Substitutions in an antibody Fv against cytochrome b5

The target is cytochrome b5 from Flammeovirga: MEKITRSQLSLRNGQDKEEIWVAFEGKVYDMSNSRLWKNGKHYEHWAGQDLTPEMKDAPHTAFVFDKFDPIGELVD

The starting Fv, numbered sequentially along each chain, is: VH: EVQLVESGGGLVKPGGSLRLSCAASGFTFSSYWMSWVRQTPEKRLEWVATIRQLGNTKYFPDSVQGRFTISRDNAKNSLYLQMNSLRAEDTAVYYCARDGDYTSPDDEDSWGQGTTVTVSS VL: DIVMTQTPLSLSVTPGQPASISCKSSQSLLDQEGANILNWYLQKPGQSPQLLIYLASKRASGVPDRFSGSGSGTDFTLKISRVEAEDVGVYYCLQDLKDPWTFGGGTKVEIK

Computed backbone of the complex, before any changes:
Amino acid sequence: MEKITRSQLSLRNGQDKEEIWVAFEGKVYDMSNSRLWKNGKHYEHWAGQDLTPEMKDAPHTAFVFDKFDPIGELVD
Amino acid sequence: EVQLVESGGGLVKPGGSLRLSCAASGFTFSSYWMSWVRQTPEKRLEWVATIRQLGNTKYFPDSVQGRFTISRDNAKNSLYLQMNSLRAEDTAVYYCARDGDYTSPDDEDSWGQGTTVTVSS
Amino acid sequence: DIVMTQTPLSLSVTPGQPASISCKSSQSLLDQEGANILNWYLQKPGQSPQLLIYLASKRASGVPDRFSGSGSGTDFTLKISRVEAEDVGVYYCLQDLKDPWTFGGGTKVEIK
């Protein structure tokens, strides 16, 4: 139910703040416990962003977030 | 040219304390998780501590929890391990390590040369 | 804690012959994306450990293609297709999936 602004999201990139948050298809996920997102990076993708445009066509998009519960909804 | 240089090892009695340092260069230190890993005299490798980029999140195994503290100074490109209540089983070579991620060859794990800690009566 | 078991404990290999090292975990190392979060390291005599393989099968930078990693879930193998003198040392697997992050006990490789 939490509403998360793009400004809040942009700081949670694992670099500016230690949280590693990613938005995909209107929902925000905390990826801090995923070893593939260490340092705020996942292959060529950076945390703290809405990655819907970058990831919707990727071969592995369907399961990147399948096992995560969203922590909020992206607003703005 | 990632370089990690550990220092501060030595001989200490059981129950004593020791502070290890690691000087980092050749990469953007503040962008990486950093770890300490130790190698016992029997050549076993044991993870000891990890600290995230800003120093706010830290991880420890049960064997050192409450006795060891990890810290970093990003302005000085330095990583530290404070070891208290030392035991004989803490005797090891202690390595400073940059935690790699899985994104590119430039971001792989890198380890220093190690510093030796001996805990003995 | 995830227990990592390596076999054999030591291996003597005639130069130019293959070598194979096993690493078994007490729990699956598959993450939620289906990646195996398993690394291999080589510690050459007098040196610190160096990354050889990550994600079970991907070679680290500068690692010769005679090294290959395979396996999934709980059973993993490191193979050296033709052992050379510079490959002498102790090989370790590491599970990087779940804290505490744990290493295998090591496999010493020697040249005969």

All structures and binding outcomes here are computed predictions, and none has been measured.

Under heavy-chain Asn56Thr, the interface is predicted to become neither stronger nor weaker. In CDR-H2, Asn56 rests against target Glu18 and hydrogen-bonds to it through the backbone. Threonine replaces these contacts with a side-chain hydrogen bond to the same residue, apparently an even trade. The reference, meaning the best design so far and the parent of each new variant, remains the starting Fv.

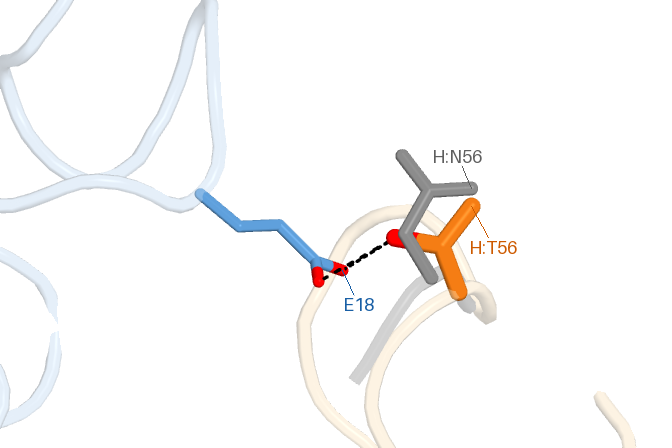
Heavy-chain Asn56Thr beside target Glu18, with the old side chain in gray, the new one in orange and the target in blue. Each close-up shows one of several predicted models, with close polar atoms joined by dashes; the text goes by what most predictions agree on, which may be fewer bonds.

The heavy-chain Leu54Arg substitution is predicted to compromise affinity. Leu54, also in CDR-H2, lies against target Glu18 and makes a backbone hydrogen bond to it. Arginine might seem a natural partner for a glutamate, but the variant cannot be placed reliably on the target. A long, charged side chain may fit poorly where leucine sits, and the substitution is dropped.

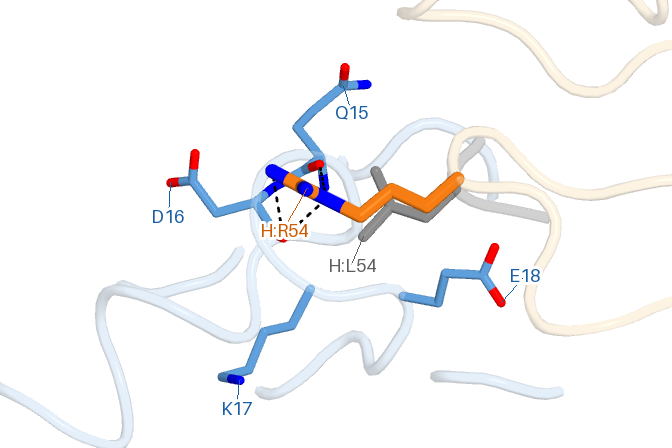
Heavy-chain Leu54Arg with target Gln15, Asp16, Lys17 and Glu18.

After heavy-chain Tyr32Lys, the binder is expected to gain affinity over the reference. This CDR-H1 position only grazes target Asn39 with either side chain, so the effect is probably indirect. Heavy-chain Asp99 gains a salt bridge to target Lys38, while heavy-chain Thr103 gains contact with target Leu36 and a hydrogen bond to the backbone of target Tyr43. These may outweigh the hydrogen bonds lost by heavy-chain Ser31, Arg52 and Asp101. The variant becomes the reference.

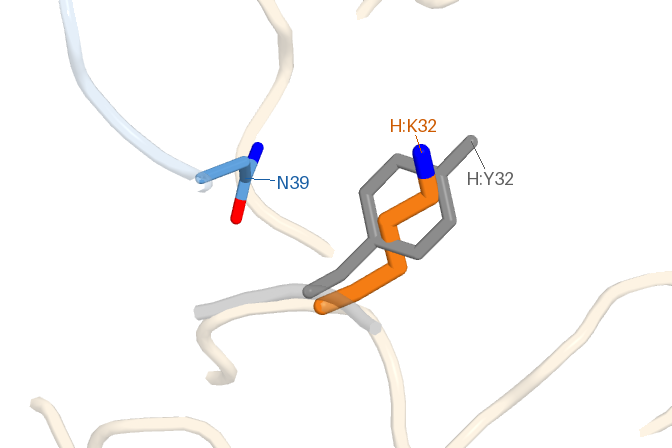
Heavy-chain Tyr32Lys with target Asn39.

The binder with heavy-chain Arg52Tyr/Thr57Ser/Asp99Asn is a far weaker predicted hit than the reference. In CDR-H2, Arg52 and Thr57 both hydrogen-bond to target Glu18, and in CDR-H3, Asp99 pairs with target Lys38. Neutral asparagine cannot keep that salt bridge, but the variant has no dependable modelled structure and the loss cannot be assigned to one substitution. None is kept.

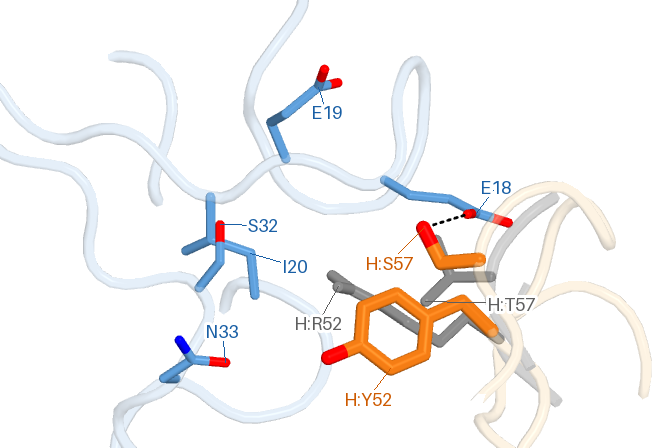
Heavy-chain Arg52Tyr/Thr57Ser with target Glu18, Glu19, Ile20, Ser32 and Asn33.

Between the reference and the heavy-chain Asn56Lys variant, neither is predicted to be the better binder. Lysine keeps the backbone hydrogen bond to target Glu18, loses the packing against it and forms no salt bridge. As with threonine, the side chain here seems to matter little. The reference stays.

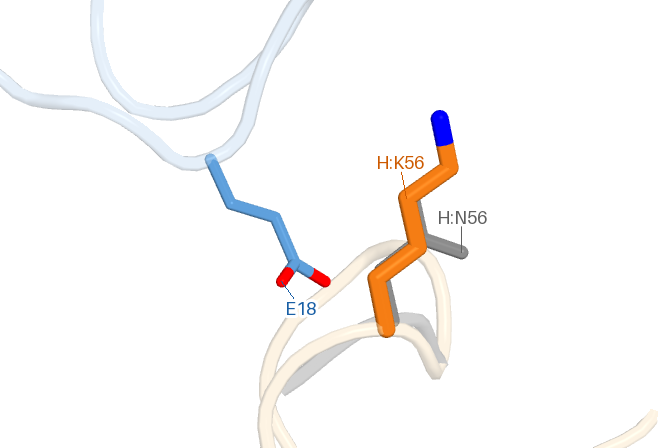
Heavy-chain Asn56Lys with target Glu18.

Upon light-chain Lys98Gln, the complex is predicted to form more readily. Neither residue makes lasting contact with the target from this CDR-L3 position. Elsewhere, heavy-chain Trp33 and Asp99 settle against target Asn39 and Lys38 respectively, and heavy-chain Arg52 hydrogen-bonds to target Ser32. Some contacts disappear, including the salt bridge from light-chain Asp96 to target Lys38. Removing a positive charge may suit a loop that faces target Arg35, though the contacts do not establish this. Gln98 is carried forward.

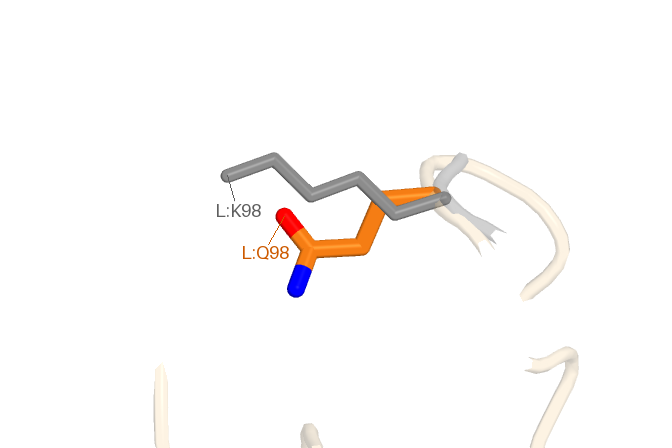
Light-chain Lys98Gln, with no target residue near enough to be drawn.

Under light-chain Gln32Ile, the modelled interface becomes far weaker. Gln32 in CDR-L1 lies against target Lys67 and Phe68 and hydrogen-bonds to the backbone of target Asn33. Isoleucine keeps the packing and extends it to target Ser34, but has no polar group for the bond. That loss, together with several lost heavy-chain contacts, may outweigh the new hydrogen bonds made by light-chain Glu33. Glutamine stays.

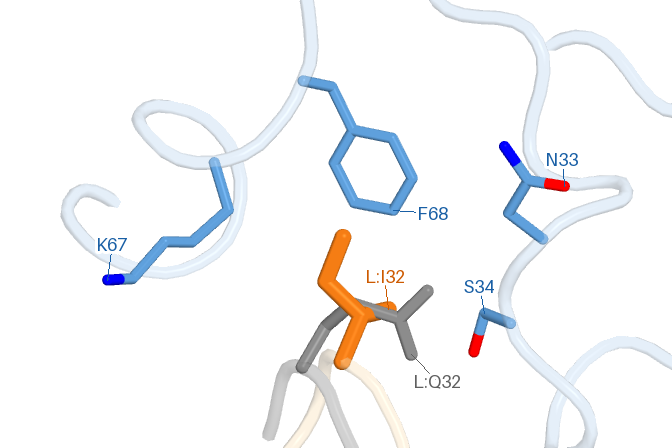
Light-chain Gln32Ile with target Asn33, Ser34, Lys67 and Phe68.

The heavy-chain Asp99Tyr/Gly100Ser/Thr103Ser substitutions are predicted to compromise affinity severely. In the reference CDR-H3, Asp99 forms a salt bridge with target Lys38, the Gly100 backbone bonds to target Arg35, and Thr103 nestles against target Leu36, His42 and Tyr43. The variant gives up a charge, glycine's flexibility and a methyl group all at once. It yields no trustworthy complex to show which matters most, and it is set aside.

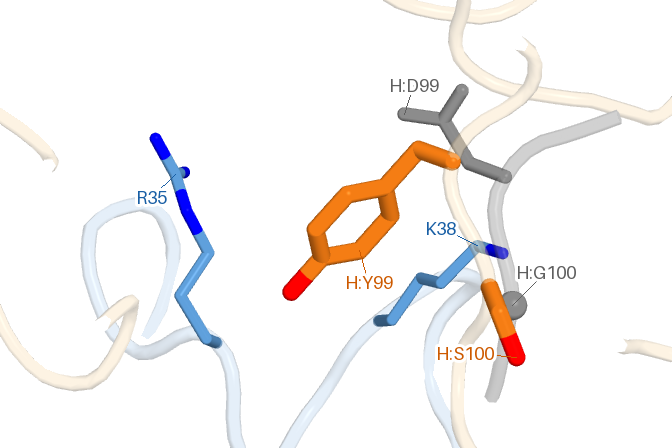
Heavy-chain Asp99Tyr/Gly100Ser with target Arg35 and Lys38.

After heavy-chain Leu54Val, the binder shows a large predicted loss of affinity. Leu54 in this reference lies along target Lys17 and Glu18, whereas the valine variant finds no convincing binding arrangement. Valine is shorter and branches next to the backbone, so it may lose reach or disturb the backbone bond to target Glu18. Taken with the arginine result, this suggests that leucine's particular shape matters, and leucine is retained.

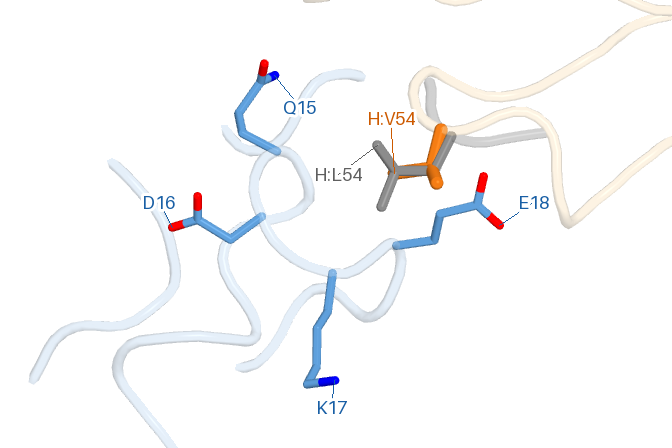
Heavy-chain Leu54Val with target Gln15, Asp16, Lys17 and Glu18.

The binder with heavy-chain Thr103Tyr is computed to be a much weaker hit than the reference. Tyrosine still touches target Leu36, His42 and Tyr43, but threonine's hydrogen bond to the Tyr43 backbone is gone. Both side chains carry a hydroxyl, yet tyrosine probably holds it too far out to serve the same partner. Heavy-chain Trp33, Arg52 and Gly100 also lose contacts, and light-chain gains do not appear to compensate. The reference is unchanged.

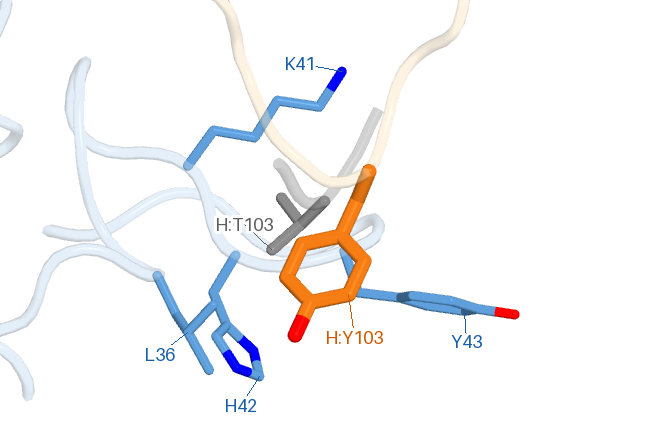
Heavy-chain Thr103Tyr with target Leu36, Lys41, His42 and Tyr43.

Of the reference and the heavy-chain Arg52Ser variant, the better predicted binder is the reference, by a wide margin. Arg52 lies against target Glu18, hydrogen-bonds to its backbone and also bonds to target Ser32. The variant's position on the target is uncertain, but serine is presumably too short to span these two stretches of the target. Arginine is kept.

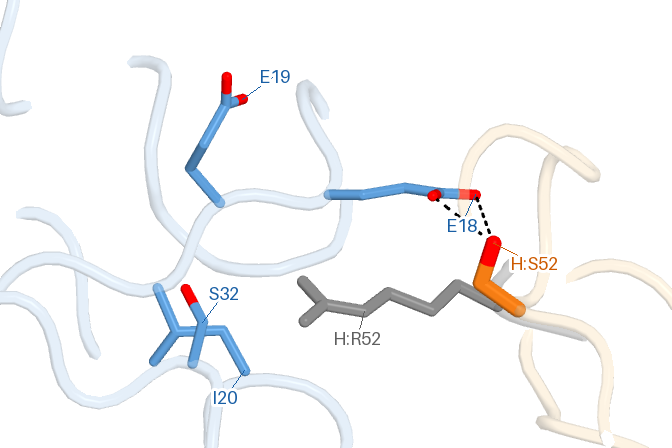
Heavy-chain Arg52Ser with target Glu18, Glu19, Ile20 and Ser32.

Upon light-chain Asp96Glu, the complex is expected to form far less readily. Asp96 in CDR-L3 makes a salt bridge with target Arg35, and with glutamate no reliable complex emerges. The charge is the same and the side chain just one methylene longer, which suggests that this site depends on where the charge is held. Aspartate stays.

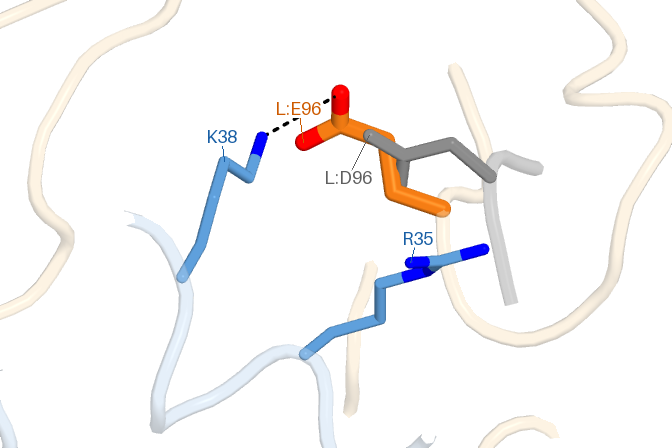
Light-chain Asp96Glu with target Arg35 and Lys38.

Under heavy-chain Thr57Ile, the interface is predicted to become much weaker. Thr57 hydrogen-bonds to target Glu18 through both its backbone and its hydroxyl. Isoleucine keeps the backbone bond but offers only nonpolar contact in place of the other, probably a poor exchange beside a carboxylate. Light-chain Asp96 and Asp99 gain salt bridges while heavy-chain Trp33, Arg52 and Asn56 lose contacts, so new salt bridges alone are no sign of a better design. The variant is discarded.

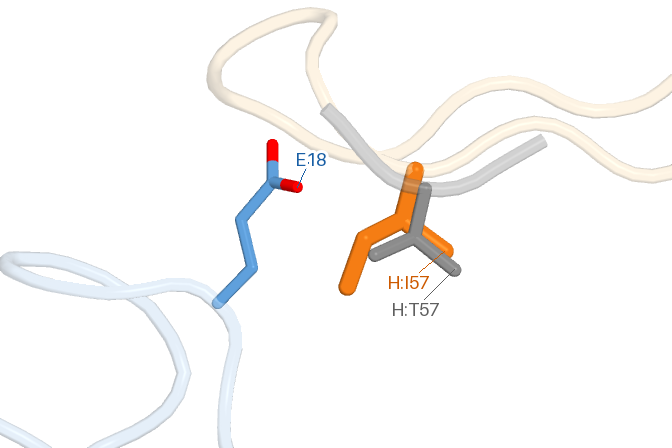
Heavy-chain Thr57Ile with target Glu18.

The heavy-chain Thr103Ile substitution sharply compromises predicted affinity. Isoleucine shares threonine's branching but lacks the hydroxyl that bonds to the backbone of target Tyr43, and the variant's contacts cannot be modelled with confidence. As with tyrosine, added bulk and the loss of that bond are plausible causes. Threonine remains.

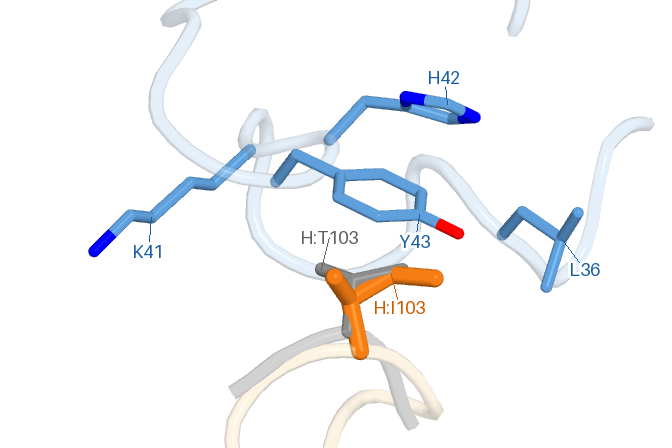
Heavy-chain Thr103Ile with target Leu36, Lys41, His42 and Tyr43.

After heavy-chain Gln53Asn/Asn56Lys together with light-chain Asp99Glu, the binder shows a predicted gain in affinity over the reference. The direct contacts do not explain it. Heavy-chain Asn53 keeps the hydrogen bond to the backbone of target Gly14, heavy-chain Lys56 meets target Glu18 as asparagine does, and light-chain position 99 in CDR-L3 has no persistent contact before or after.

Elsewhere, light-chain Asp96 gains a backbone bond to target Arg35 and a salt bridge to target Lys38, and light-chain Trp101 comes to rest against that arginine. Heavy-chain Trp33, Asp99 and Gly100 give up contacts. Asn56Lys alone is neutral in an earlier reference, but no single substitution can be credited here. All three pass into the new reference.

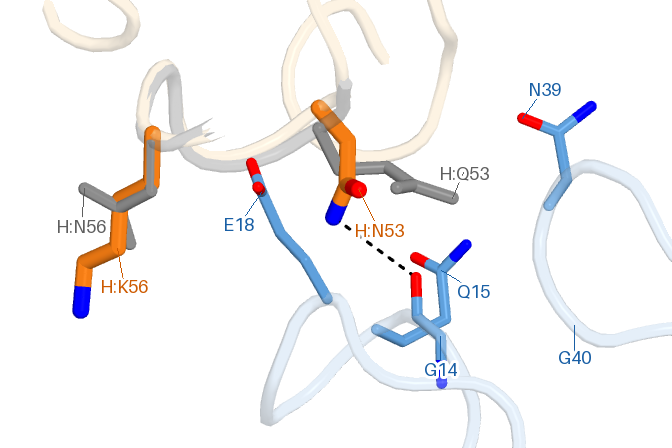
Heavy-chain Gln53Asn/Asn56Lys with target Gly14, Gln15, Glu18, Asn39 and Gly40.

The binder with heavy-chain Ser31Tyr/Tyr102Val and light-chain Trp101Ala is predicted to be a far weaker hit than the reference. In CDR-H1, Tyr31 keeps the backbone bond to target Gln15 and adds packing against it. In CDR-H3, Val102 touches target Lys38, where tyrosine covers target Arg35 and Leu36. In CDR-L3, Ala101 loses tryptophan's contact with target Arg35. Aromatic rings make good neighbors for arginine's flat, charged end, so removing both is a plausible cause, though the substitutions are not tested separately. None is adopted.

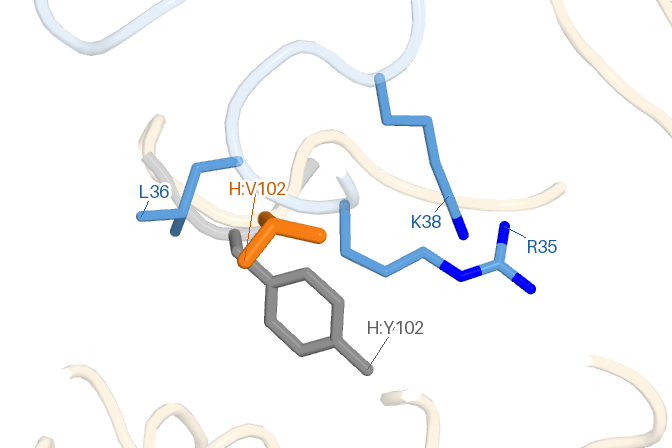
Heavy-chain Tyr102Val with target Arg35, Leu36 and Lys38.

Of the reference and the light-chain Leu97Tyr variant, the reference is expected to bind better. Both side chains only brush target Arg35 from CDR-L3, and the contacts leave the difference unexplained. Leucine stays.

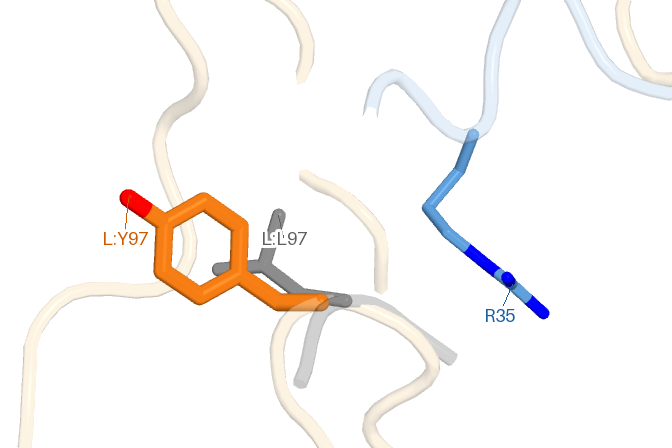
Light-chain Leu97Tyr with target Arg35.

Upon heavy-chain Asp99Trp, the complex is predicted to form less readily. The salt bridge to target Lys38 gives way to glancing contact with target Arg35, Lys38 and Asn39. Neighboring CDR-H3 residues gain hydrogen bonds, but heavy-chain Tyr102 and Thr103 lose packing. The bulky ring seems to rearrange the loop without making up for the missing charge, and it is not kept.

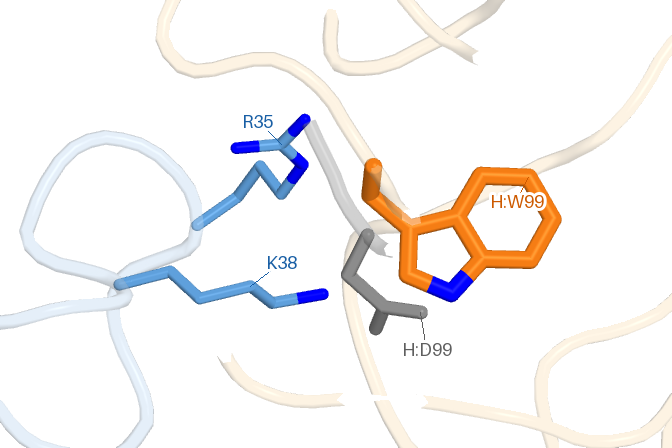
Heavy-chain Asp99Trp with target Arg35 and Lys38.

The best design overall carries heavy-chain Tyr32Lys/Gln53Asn/Asn56Lys and light-chain Lys98Gln/Asp99Glu. It is predicted to bind far better than the starting Fv, with moderate confidence in the modelled interface.

Its sequence is: VH: EVQLVESGGGLVKPGGSLRLSCAASGFTFSSKWMSWVRQTPEKRLEWVATIRNLGKTKYFPDSVQGRFTISRDNAKNSLYLQMNSLRAEDTAVYYCARDGDYTSPDDEDSWGQGTTVTVSS VL: DIVMTQTPLSLSVTPGQPASISCKSSQSLLDQEGANILNWYLQKPGQSPQLLIYLASKRASGVPDRFSGSGSGTDFTLKISRVEAEDVGVYYCLQDLQEPWTFGGGTKVEIK

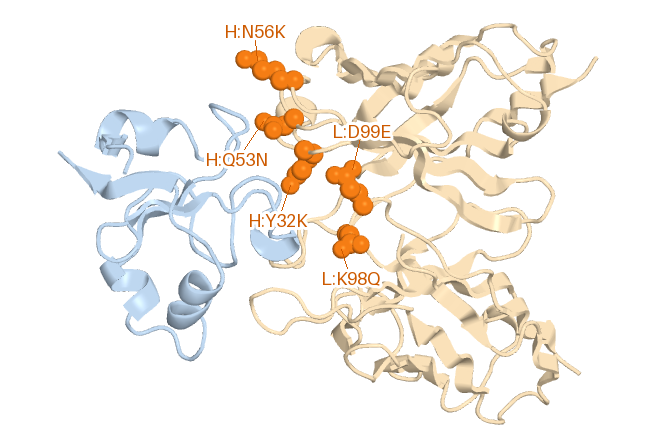
The whole final complex, with the target in pale blue, the binder in pale orange and the side chains that differ from the start as orange spheres.

Around target Glu18, the predictions favor a CDR-H2 that offers backbone hydrogen bonds, supported by a long arginine at heavy-chain 52, leucine at 54 and a threonine hydroxyl at 57. Around target Arg35 and Lys38, they favor aspartates at light-chain 96 and heavy-chain 99, probably helped by the aromatic rings of heavy-chain Tyr102 and light-chain Trp101. They also favor a small, polar threonine at heavy-chain 103, bonded to the backbone of target Tyr43, and glutamine over isoleucine at light-chain 32.

The changes to avoid, on these predictions, are replacing those polar contacts with hydrophobic bulk and altering the length of closely fitted side chains, even as mildly as leucine to valine or aspartate to glutamate. Heavy-chain 56 tolerates other polar residues. The predicted gains come with substitutions that preserve existing contacts or lie at the margins of the interface, such as lysine at heavy-chain 32 and glutamine at light-chain 98.